Biochemist: The target is the bifunctional adenosylcobinamide kinase/adenosylcobinamide-phosphate guanylyltransferase from Bacillota, or possibly one domain of it: MHLIIGGKGQGKLRYALSLGFTQEDVARSLPTNKPILYGLQTLTREDPALTAADIPDCIVICDELGCGVVPMGYEDRAWRERTGRLLCDLAAKAARVDRVFCGIPMRLK

The starting binder is a nanobody, numbered sequentially along its chain: QVQLQESGGGLVQAGGSLRLSCAASGIISGLNFMAWYRQTPGKQRERIAIIMRNGSANYVDSVKGRFTISRDDAKNTMYLQMNSLIPEDTAVYYCNLLLPPAPPPDVFWGRGTQVTVSS

Predicted starting complex, target first:
């Protein structure tokens, strides 16, 4: 698994496509047979029971959900926590983890 | 280092079938993607099929329903079953392996095999 994380709008999808893919290779829902799964944070919002076992061995793209100074409601805090826990589980299994910041990929693992 | 070798190309009548093979020599581990490309004179190389390690495959519309990509990781071999061939399928077919660790990715190509479909 290759995990790509970063804030919204940081260029994660552009980076993933630069690895040799086109927009036709991108899935936004599960199940999928496509090489890139984009928007994992949306899937965790829609399915609170989503686990690492549900995620195929592919390139996985997820937004970093911010720890903002603005107050969040209970549901958004629970969603942020679920997504963060899932990312930790995926990162433990991934062969590579990159963080994209301002279009620049940084290898974490 | 991985080396790729295609086989099974040749001349075939329209409506016929061919099976292409791509043998990989060397160790392939971790996340990888295998694909078939084809190239006609004066055009850029086009990816026509891609397959993941779990056997999941995707095709371009022009070959969907006629071509089947498969892989056998125990034999380090990928296949392309080409059915209902038409003269427009005439091209050099290339085997491809993509290991996407970072830009630029590690990309391996075969030498190509000629497929000619006569009407």
């Amino acid at each position: 698994m290759h995990l790509i994380i970063g804030g919204k709008g940081q260029g994660k999808l552009r980076y993933a496509l630069s690895l040799g893919f086109t927009q036709e290779d991108v899935a936004r829902s599960l199940p999928t047979n496509k090489p890139i799964l984009y928007g994992l944070q949306t899937l965790t919002r829609e399915d609170p029971a989503l686990t690492a076992a549900d995620i195929p061995d592919c390139i996985v793209i997820c937004d970093e959900l911010g720890c903002g100074v603005v107050p969040m409601g209970y549901e958004d805090r629970a969603w942020r926590e679920r997504t963060g826990r899932l990312l930790c589980d995926l990162a433990a299994k991934a062969a590579r983890v990159d963080r994209v910041f301002c279009g620049i990929p940084m290898r974490l693992k | 280092q991985v080396q790729l070798q295609e086989s099974g190309g040749g001349l075939v009548q329209a409506g016929g079938s061919l099976r292409l093979s791509c043998a990989a020599s060397g160790i392939i581990s971790g996340l990888n993607f295998m694909a078939w490309y084809r190239q006609t004179p004066g055009k850029q190389r086009e990816r026509i099929a891609i397959i993941m390690r779990n056997g999941s495959a995707n095709y371009v519309d022009s070959v969907k329903g006629r071509f089947t990509i498969s892989r056998d990781d125990a034999k380090n071999t990928m296949y392309l079953q080409m059915n209902s061939l038409i003269p427009e399928d005439t091209a050099v077919y290339y085997c491809n392996l993509l290991l996407p660790p970072a830009p630029p990715p590690d990309v391996f190509w075969g030498r190509g095999t000629q497929v000619t479909v006569s009407s």

Where do they meet?

Structural biologist: The complexes are models, and every binding outcome is a prediction drawn from them. The nanobody's CDR1 lies against the target's His2, Phe21, Pro35 and Asp57 to Ile59. CDR2 meets the target loop from Asn33 to Pro35, while CDR3 reaches His2, Tyr15, Leu19 to Phe21, and Arg96. The binder's framework Arg47 forms a salt bridge with the target's Asp25.

Biochemist: This design is our template until something beats it. What does M52K+P100E do?

Structural biologist: It is computed to be unfavorable, with no reliable pose. The binder's Met52 in CDR2 rested on the target's Lys34 and Pro35, and Pro100 in CDR3 touched Leu19 and made a backbone hydrogen bond to His2. Both swaps put charge where nonpolar side chains sat, and either could be responsible.

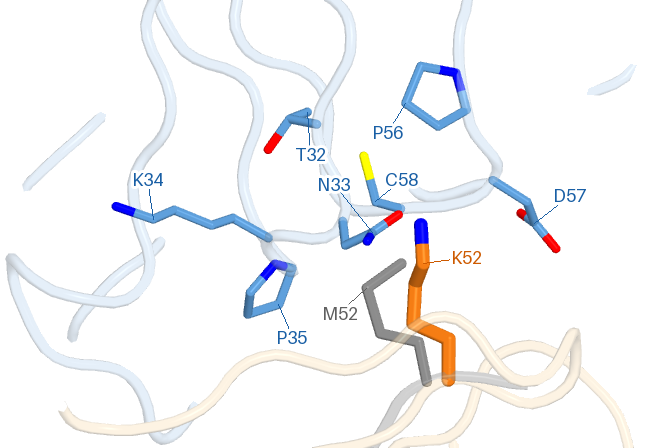
M52K beside the target's Lys34 and Pro35, with the old side chain gray, the new one orange and target residues blue. These views use one predicted model apiece and draw its polar contacts as dashes; the text follows the consensus of the predictions, so the two can differ.

Biochemist: And L31F+P100I?

Structural biologist: That pair is predicted to be helpful and becomes the template. In CDR1, Phe31 keeps the leucine's contacts with the target's His2, Asp57 and Cys58 and adds Met1 and Ile59, so the ring plausibly fills the patch better. Ile100 packs against His2, giving up the hydrogen bond and the Leu19 contact. The backbone bond to the target's Arg96 moves from Pro101 to Ala102. Neither swap can take sole credit.

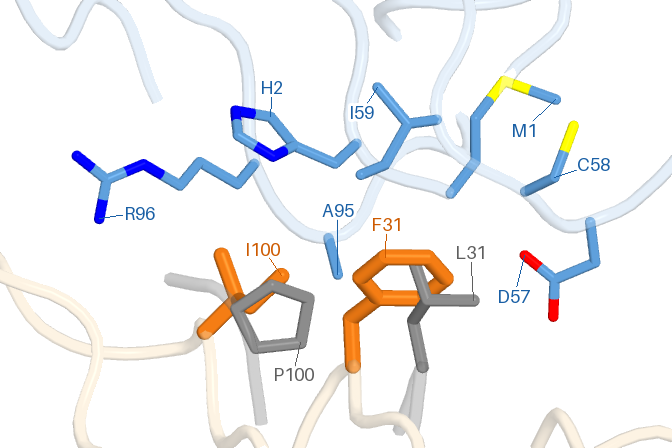
L31F+P100I with the target's Met1, His2, Asp57, Cys58 and Ile59.

Biochemist: What about F33I+L98F+I100F+P105Q?

Structural biologist: It is much less likely to bind, by the model, and finds no convincing placement. The binder's Phe33 in CDR1 lay on the target's Phe21, Pro35 and Ile59. In CDR3, Leu98 met Leu19 and Phe21, Ile100 met His2, and Pro105 met Leu19. Reshaping so much nonpolar surface together may spoil the fit.

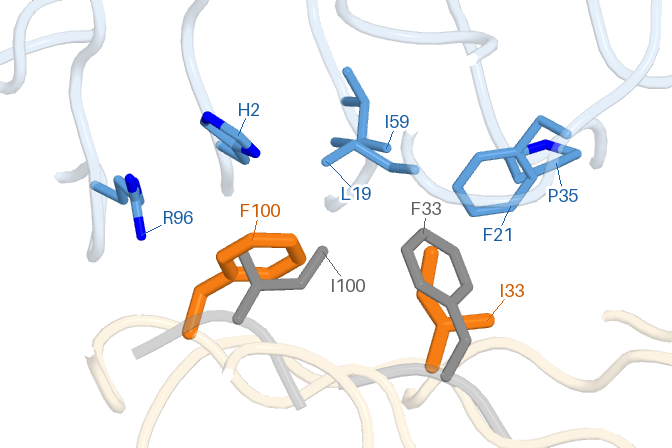
I100F and F33I near the target's His2, Phe21, Pro35 and Ile59.

Biochemist: How does F31I+I50V+S56H+P103T fare?

Structural biologist: It is predicted to be severely damaging, and the pose becomes uncertain. The binder's Ile50 and Ser56 in CDR2 only grazed the target's Phe21 and Asn33, respectively, and Pro103 in CDR3 leaned on Arg107. Losing the broadly packed Phe31 ring is a reasonable suspect, though this step doesn't isolate it.

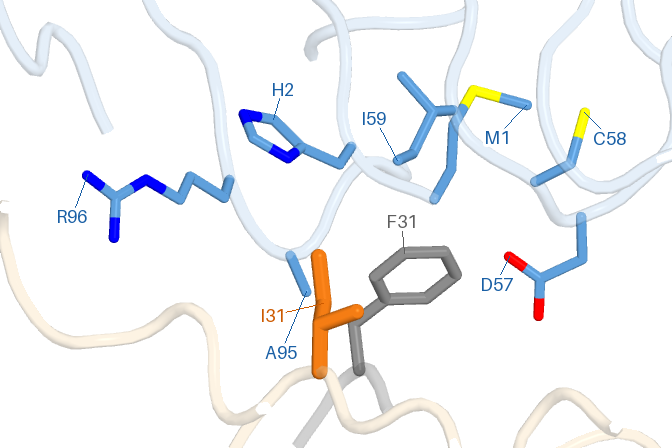
F31I among the target's Met1, His2, Asp57, Cys58 and Ile59.

Biochemist: What happens with M52R alone?

Structural biologist: On this template it is computed to be strongly unfavorable. The binder's Met52 was packed against the target's Cys58, and with arginine no dependable complex emerges. Perhaps CDR2, as it stands here, cannot accommodate the longer, charged side chain.

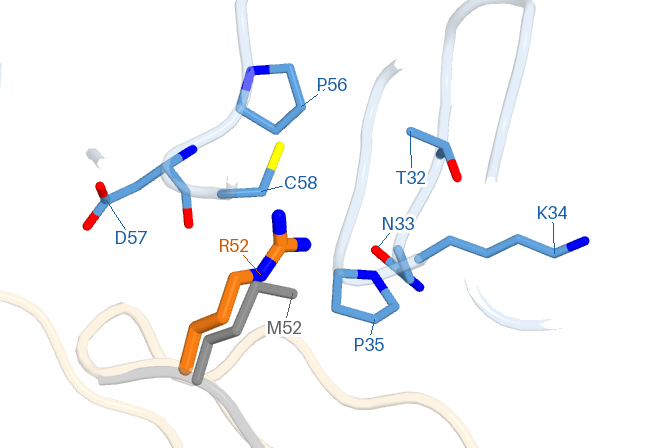
M52R with the target's Thr32 to Pro35 and Pro56 to Cys58.

Biochemist: And L98I, in CDR3?

Structural biologist: It is predicted to be harmful. Leucine sat against the target's Leu19 and Phe21, whereas isoleucine merely brushes Leu19 and Gly20. Branching closer to the backbone probably keeps it from reaching the aromatic ring. The binder's Phe31 also loses the target's Asp57, although Pro103 picks up Tyr15.

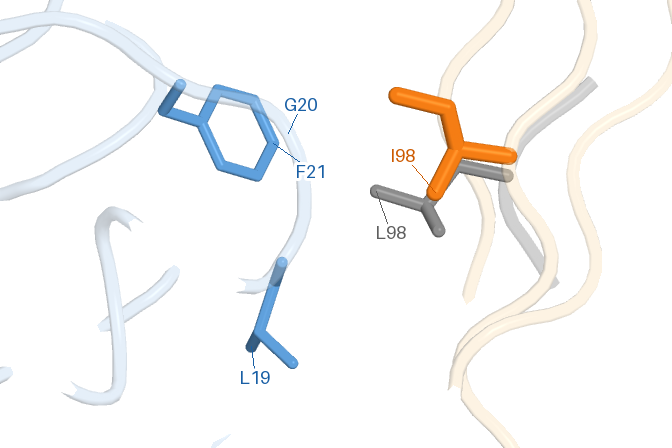
L98I beside the target's Leu19, Gly20 and Phe21.

Biochemist: What comes of F33Y+N58R+A102I+P105H?

Structural biologist: The model makes it far less likely to bind and offers no trustworthy pose. Tyrosine brings a hydroxyl to the greasy patch of the target's Phe21, Pro35 and Ile59. The other swaps enlarge the binder's Asn58, which skimmed Asn33 and Lys34 from CDR2, Ala102, which bonded to Arg96, and Pro105, which touched Leu19. Crowding is possible at any of them.

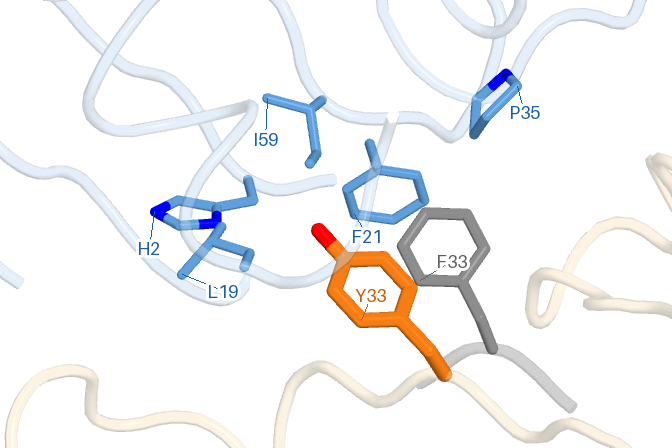
F33Y facing the target's Phe21, Pro35 and Ile59.

Biochemist: How about F31V+F33H+S56A+N58T?

Structural biologist: That is predicted to be very damaging, again without a settled complex. The binder's Ser56 and Asn58 had only glancing contact around the target's Asn33. I suspect CDR1 more, since both of its well-packed phenylalanines go, one to a small side chain and one to a polar ring.

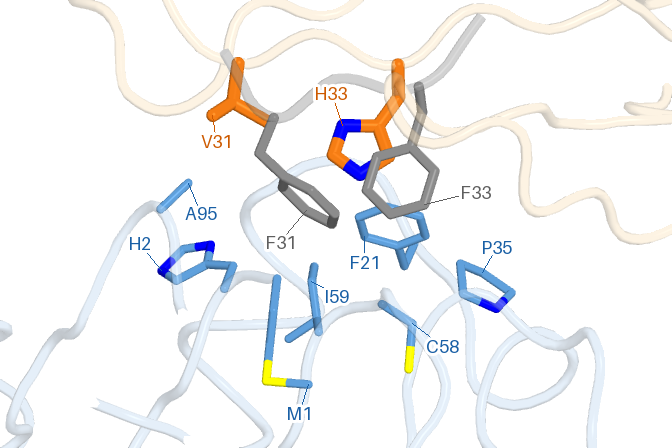
F31V+F33H with the target's Met1, His2, Phe21, Pro35, Cys58 and Ile59.

Biochemist: What does F33A do by itself?

Structural biologist: It is computed to be highly unfavorable, leaving no credible pose. A methyl group cannot span the target's Phe21, Pro35 and Ile59 as the ring did. Because this swap stands alone, it points to the binder's Phe33 as an anchor.

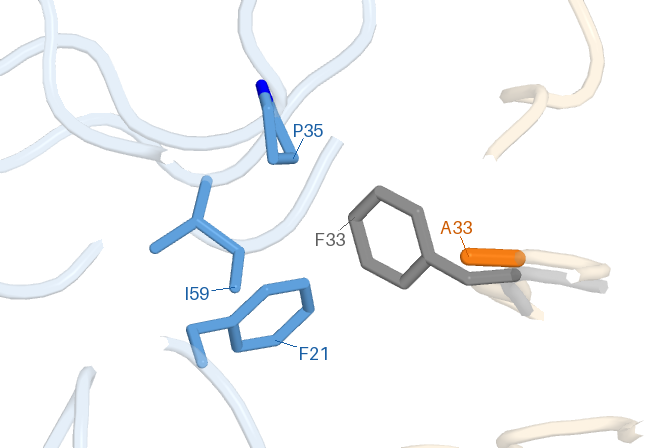
F33A opposite the target's Phe21, Pro35 and Ile59.

Biochemist: And F33L?

Structural biologist: It is predicted to be harmful, though less so than alanine. Leucine holds on to the target's Phe21 but loses Pro35 and Ile59. Being hydrophobic seems to do only part of the job, with the ring's breadth supplying the rest.

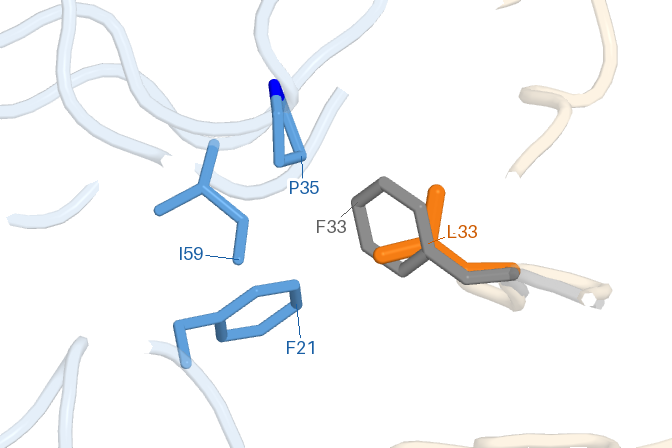
F33L next to the target's Phe21, Pro35 and Ile59.

Biochemist: What about N54D+S56G, in CDR2?

Structural biologist: This step is predicted to be advantageous and gives a new template. The binder's Asn54 hardly met the target's Asp57, but Asp54 packs against it and hydrogen-bonds to its backbone, so two acidic residues need not be at odds. Gly56 still only skims Asn33, and its flexibility may let the loop resettle. The binder's Met52 gains Asn33, while Pro101 takes back the bond to Arg96 from Ala102. The two swaps' shares can't be separated.

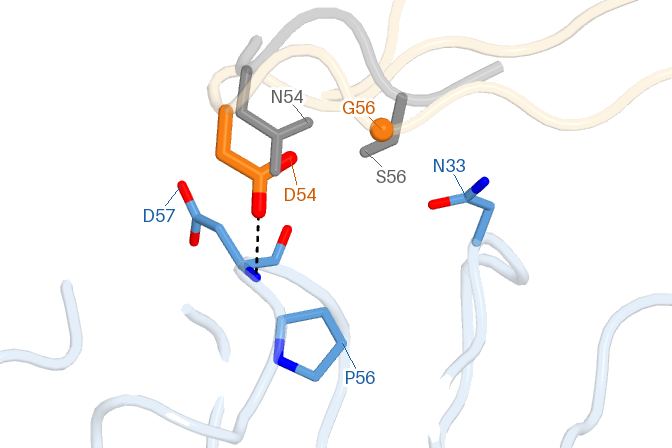
N54D+S56G near the target's Asn33, Pro56 and Asp57.

Biochemist: What does M52R do on this template?

Structural biologist: Here it is computed to be strongly favorable, and it is carried forward. Methionine packed against the target's Asn33, Asp57 and Cys58. Arginine lies along Asn33, Pro56 and Cys58 and hydrogen-bonds to the backbone of Thr32 and Lys34, a natural role for a guanidinium group. Only N54D+S56G separates this from the earlier attempt, so the nearby acid, the freer backbone or both presumably let it fit.

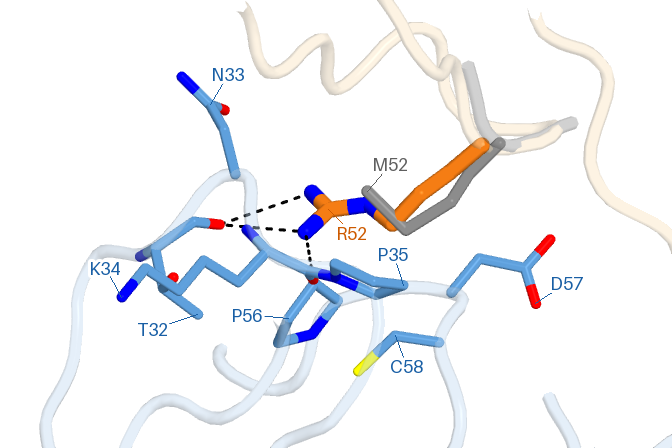
M52R with the target's Thr32, Asn33, Lys34, Pro56 and Cys58.

Biochemist: And R52G+A102P?

Structural biologist: Binding is much less likely, by the model. Gly52 keeps no lasting contact, so the arginine's packing and its bonds to the target's Thr32 and Lys34 vanish, probably the main cost. In CDR3, Ala102 grazed the target's Arg96, whereas Pro102 leans on Arg107, and Pro101 loses its backbone bond to Arg107.

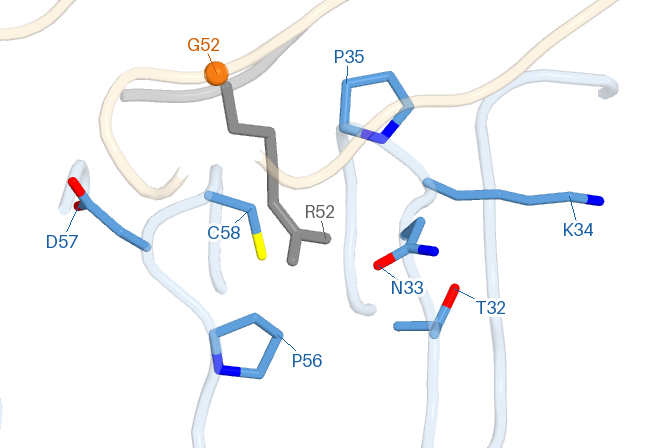
R52G beside the target's Thr32 to Pro35 and Pro56 to Cys58.

Biochemist: How does G56S+A57S turn out?

Structural biologist: It is predicted to be very harmful, with no well-defined pose. Both binder residues made only faint contact with the target's Asn33, so the contacts don't explain it. Arg52 has now fared badly both times with serine at 56, which suggests that glycine matters, but A57S clouds that reading.

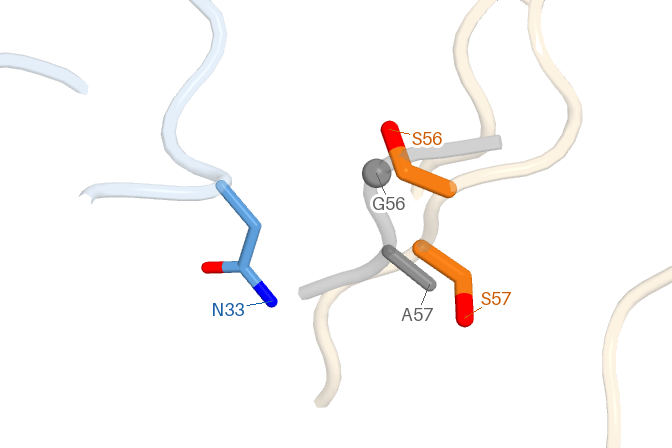
G56S+A57S near the target's Asn33.

Biochemist: What about P101G, in CDR3?

Structural biologist: It is predicted to be tolerated, with no clear gain, so the template stays. Pro101 hydrogen-bonded through its backbone to the target's Arg96 and Arg107, and glycine keeps the bond to Arg107. A position working through its main chain apparently has little need of the proline ring.

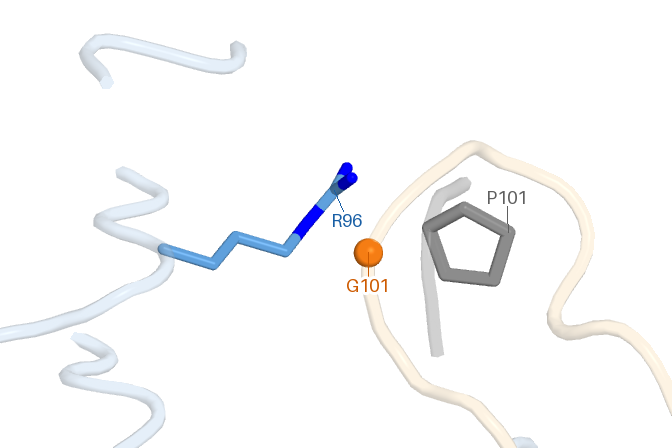
P101G beside the target's Arg96.

Biochemist: And N58T+P101G+A102P+P103R?

Structural biologist: The combination is computed to be favorable and becomes the template. In CDR2, Thr58 packs against the target's Asn33 and Lys34, which asparagine only brushed. Gly101 makes backbone hydrogen bonds to the target's Arg96 and Arg107, and Pro102 adds one to Arg107. The binder's Arg103 trades proline's packing on Tyr15 and Arg96 for a backbone bond to Arg96. The loop may now present its main chain better to those arginines, but no single swap can be credited.

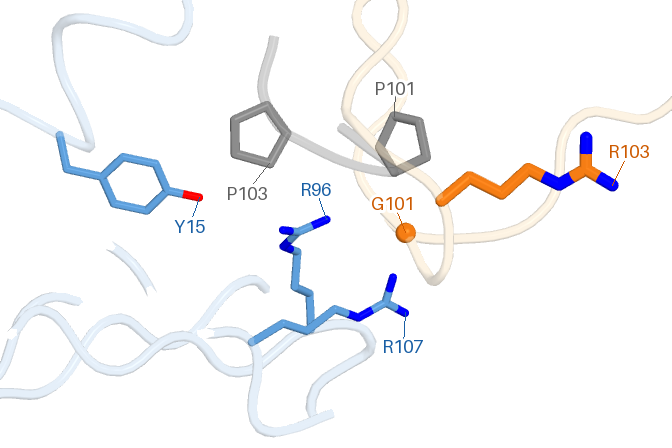
P101G and P103R with the target's Tyr15, Arg96 and Arg107.

Biochemist: Which design is best overall?

Structural biologist: That last one, which carries L31F+M52R+N54D+S56G+N58T+P100I+P101G+A102P+P103R. It is far more likely to bind than the start, by the model, and its interface is predicted with confidence: QVQLQESGGGLVQAGGSLRLSCAASGIISGFNFMAWYRQTPGKQRERIAIIRRDGGATYVDSVKGRFTISRDDAKNTMYLQMNSLIPEDTAVYYCNLLLIGPRPPDVFWGRGTQVTVSS

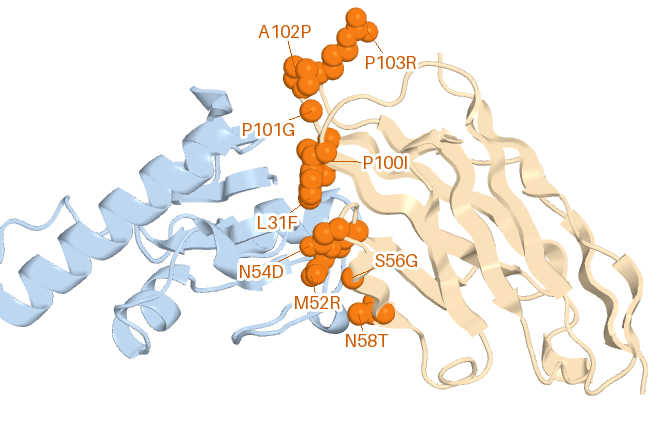
The final complex, with the target pale blue, the binder pale orange and side chains that differ from the start as orange spheres.

Biochemist: So what does this target want from a binder?

Structural biologist: The predictions favor broad nonpolar rings in CDR1: Phe33 over the target's Phe21, Pro35 and Ile59, and, on less direct evidence, Phe31 over Met1, His2 and Asp57 to Ile59. In CDR2 they favor Arg52 reaching the backbone of the target's Thr32 and Lys34, supported by Asp54 and Gly56, with Thr58 alongside.

In CDR3, the preferred design places Leu98, Ile100 and Pro105 against the target's Phe21, His2 and Leu19, respectively, while binder positions 101 to 103 offer backbone to the target's Arg96 and Arg107. Framework Arg47 keeps its salt bridge to the target's Asp25, though it is never varied.

On the binder, the predictions argue against shrinking Phe33, putting isoleucine at 98, stripping away the side chain at 52, or introducing arginine there without the accompanying changes in CDR2.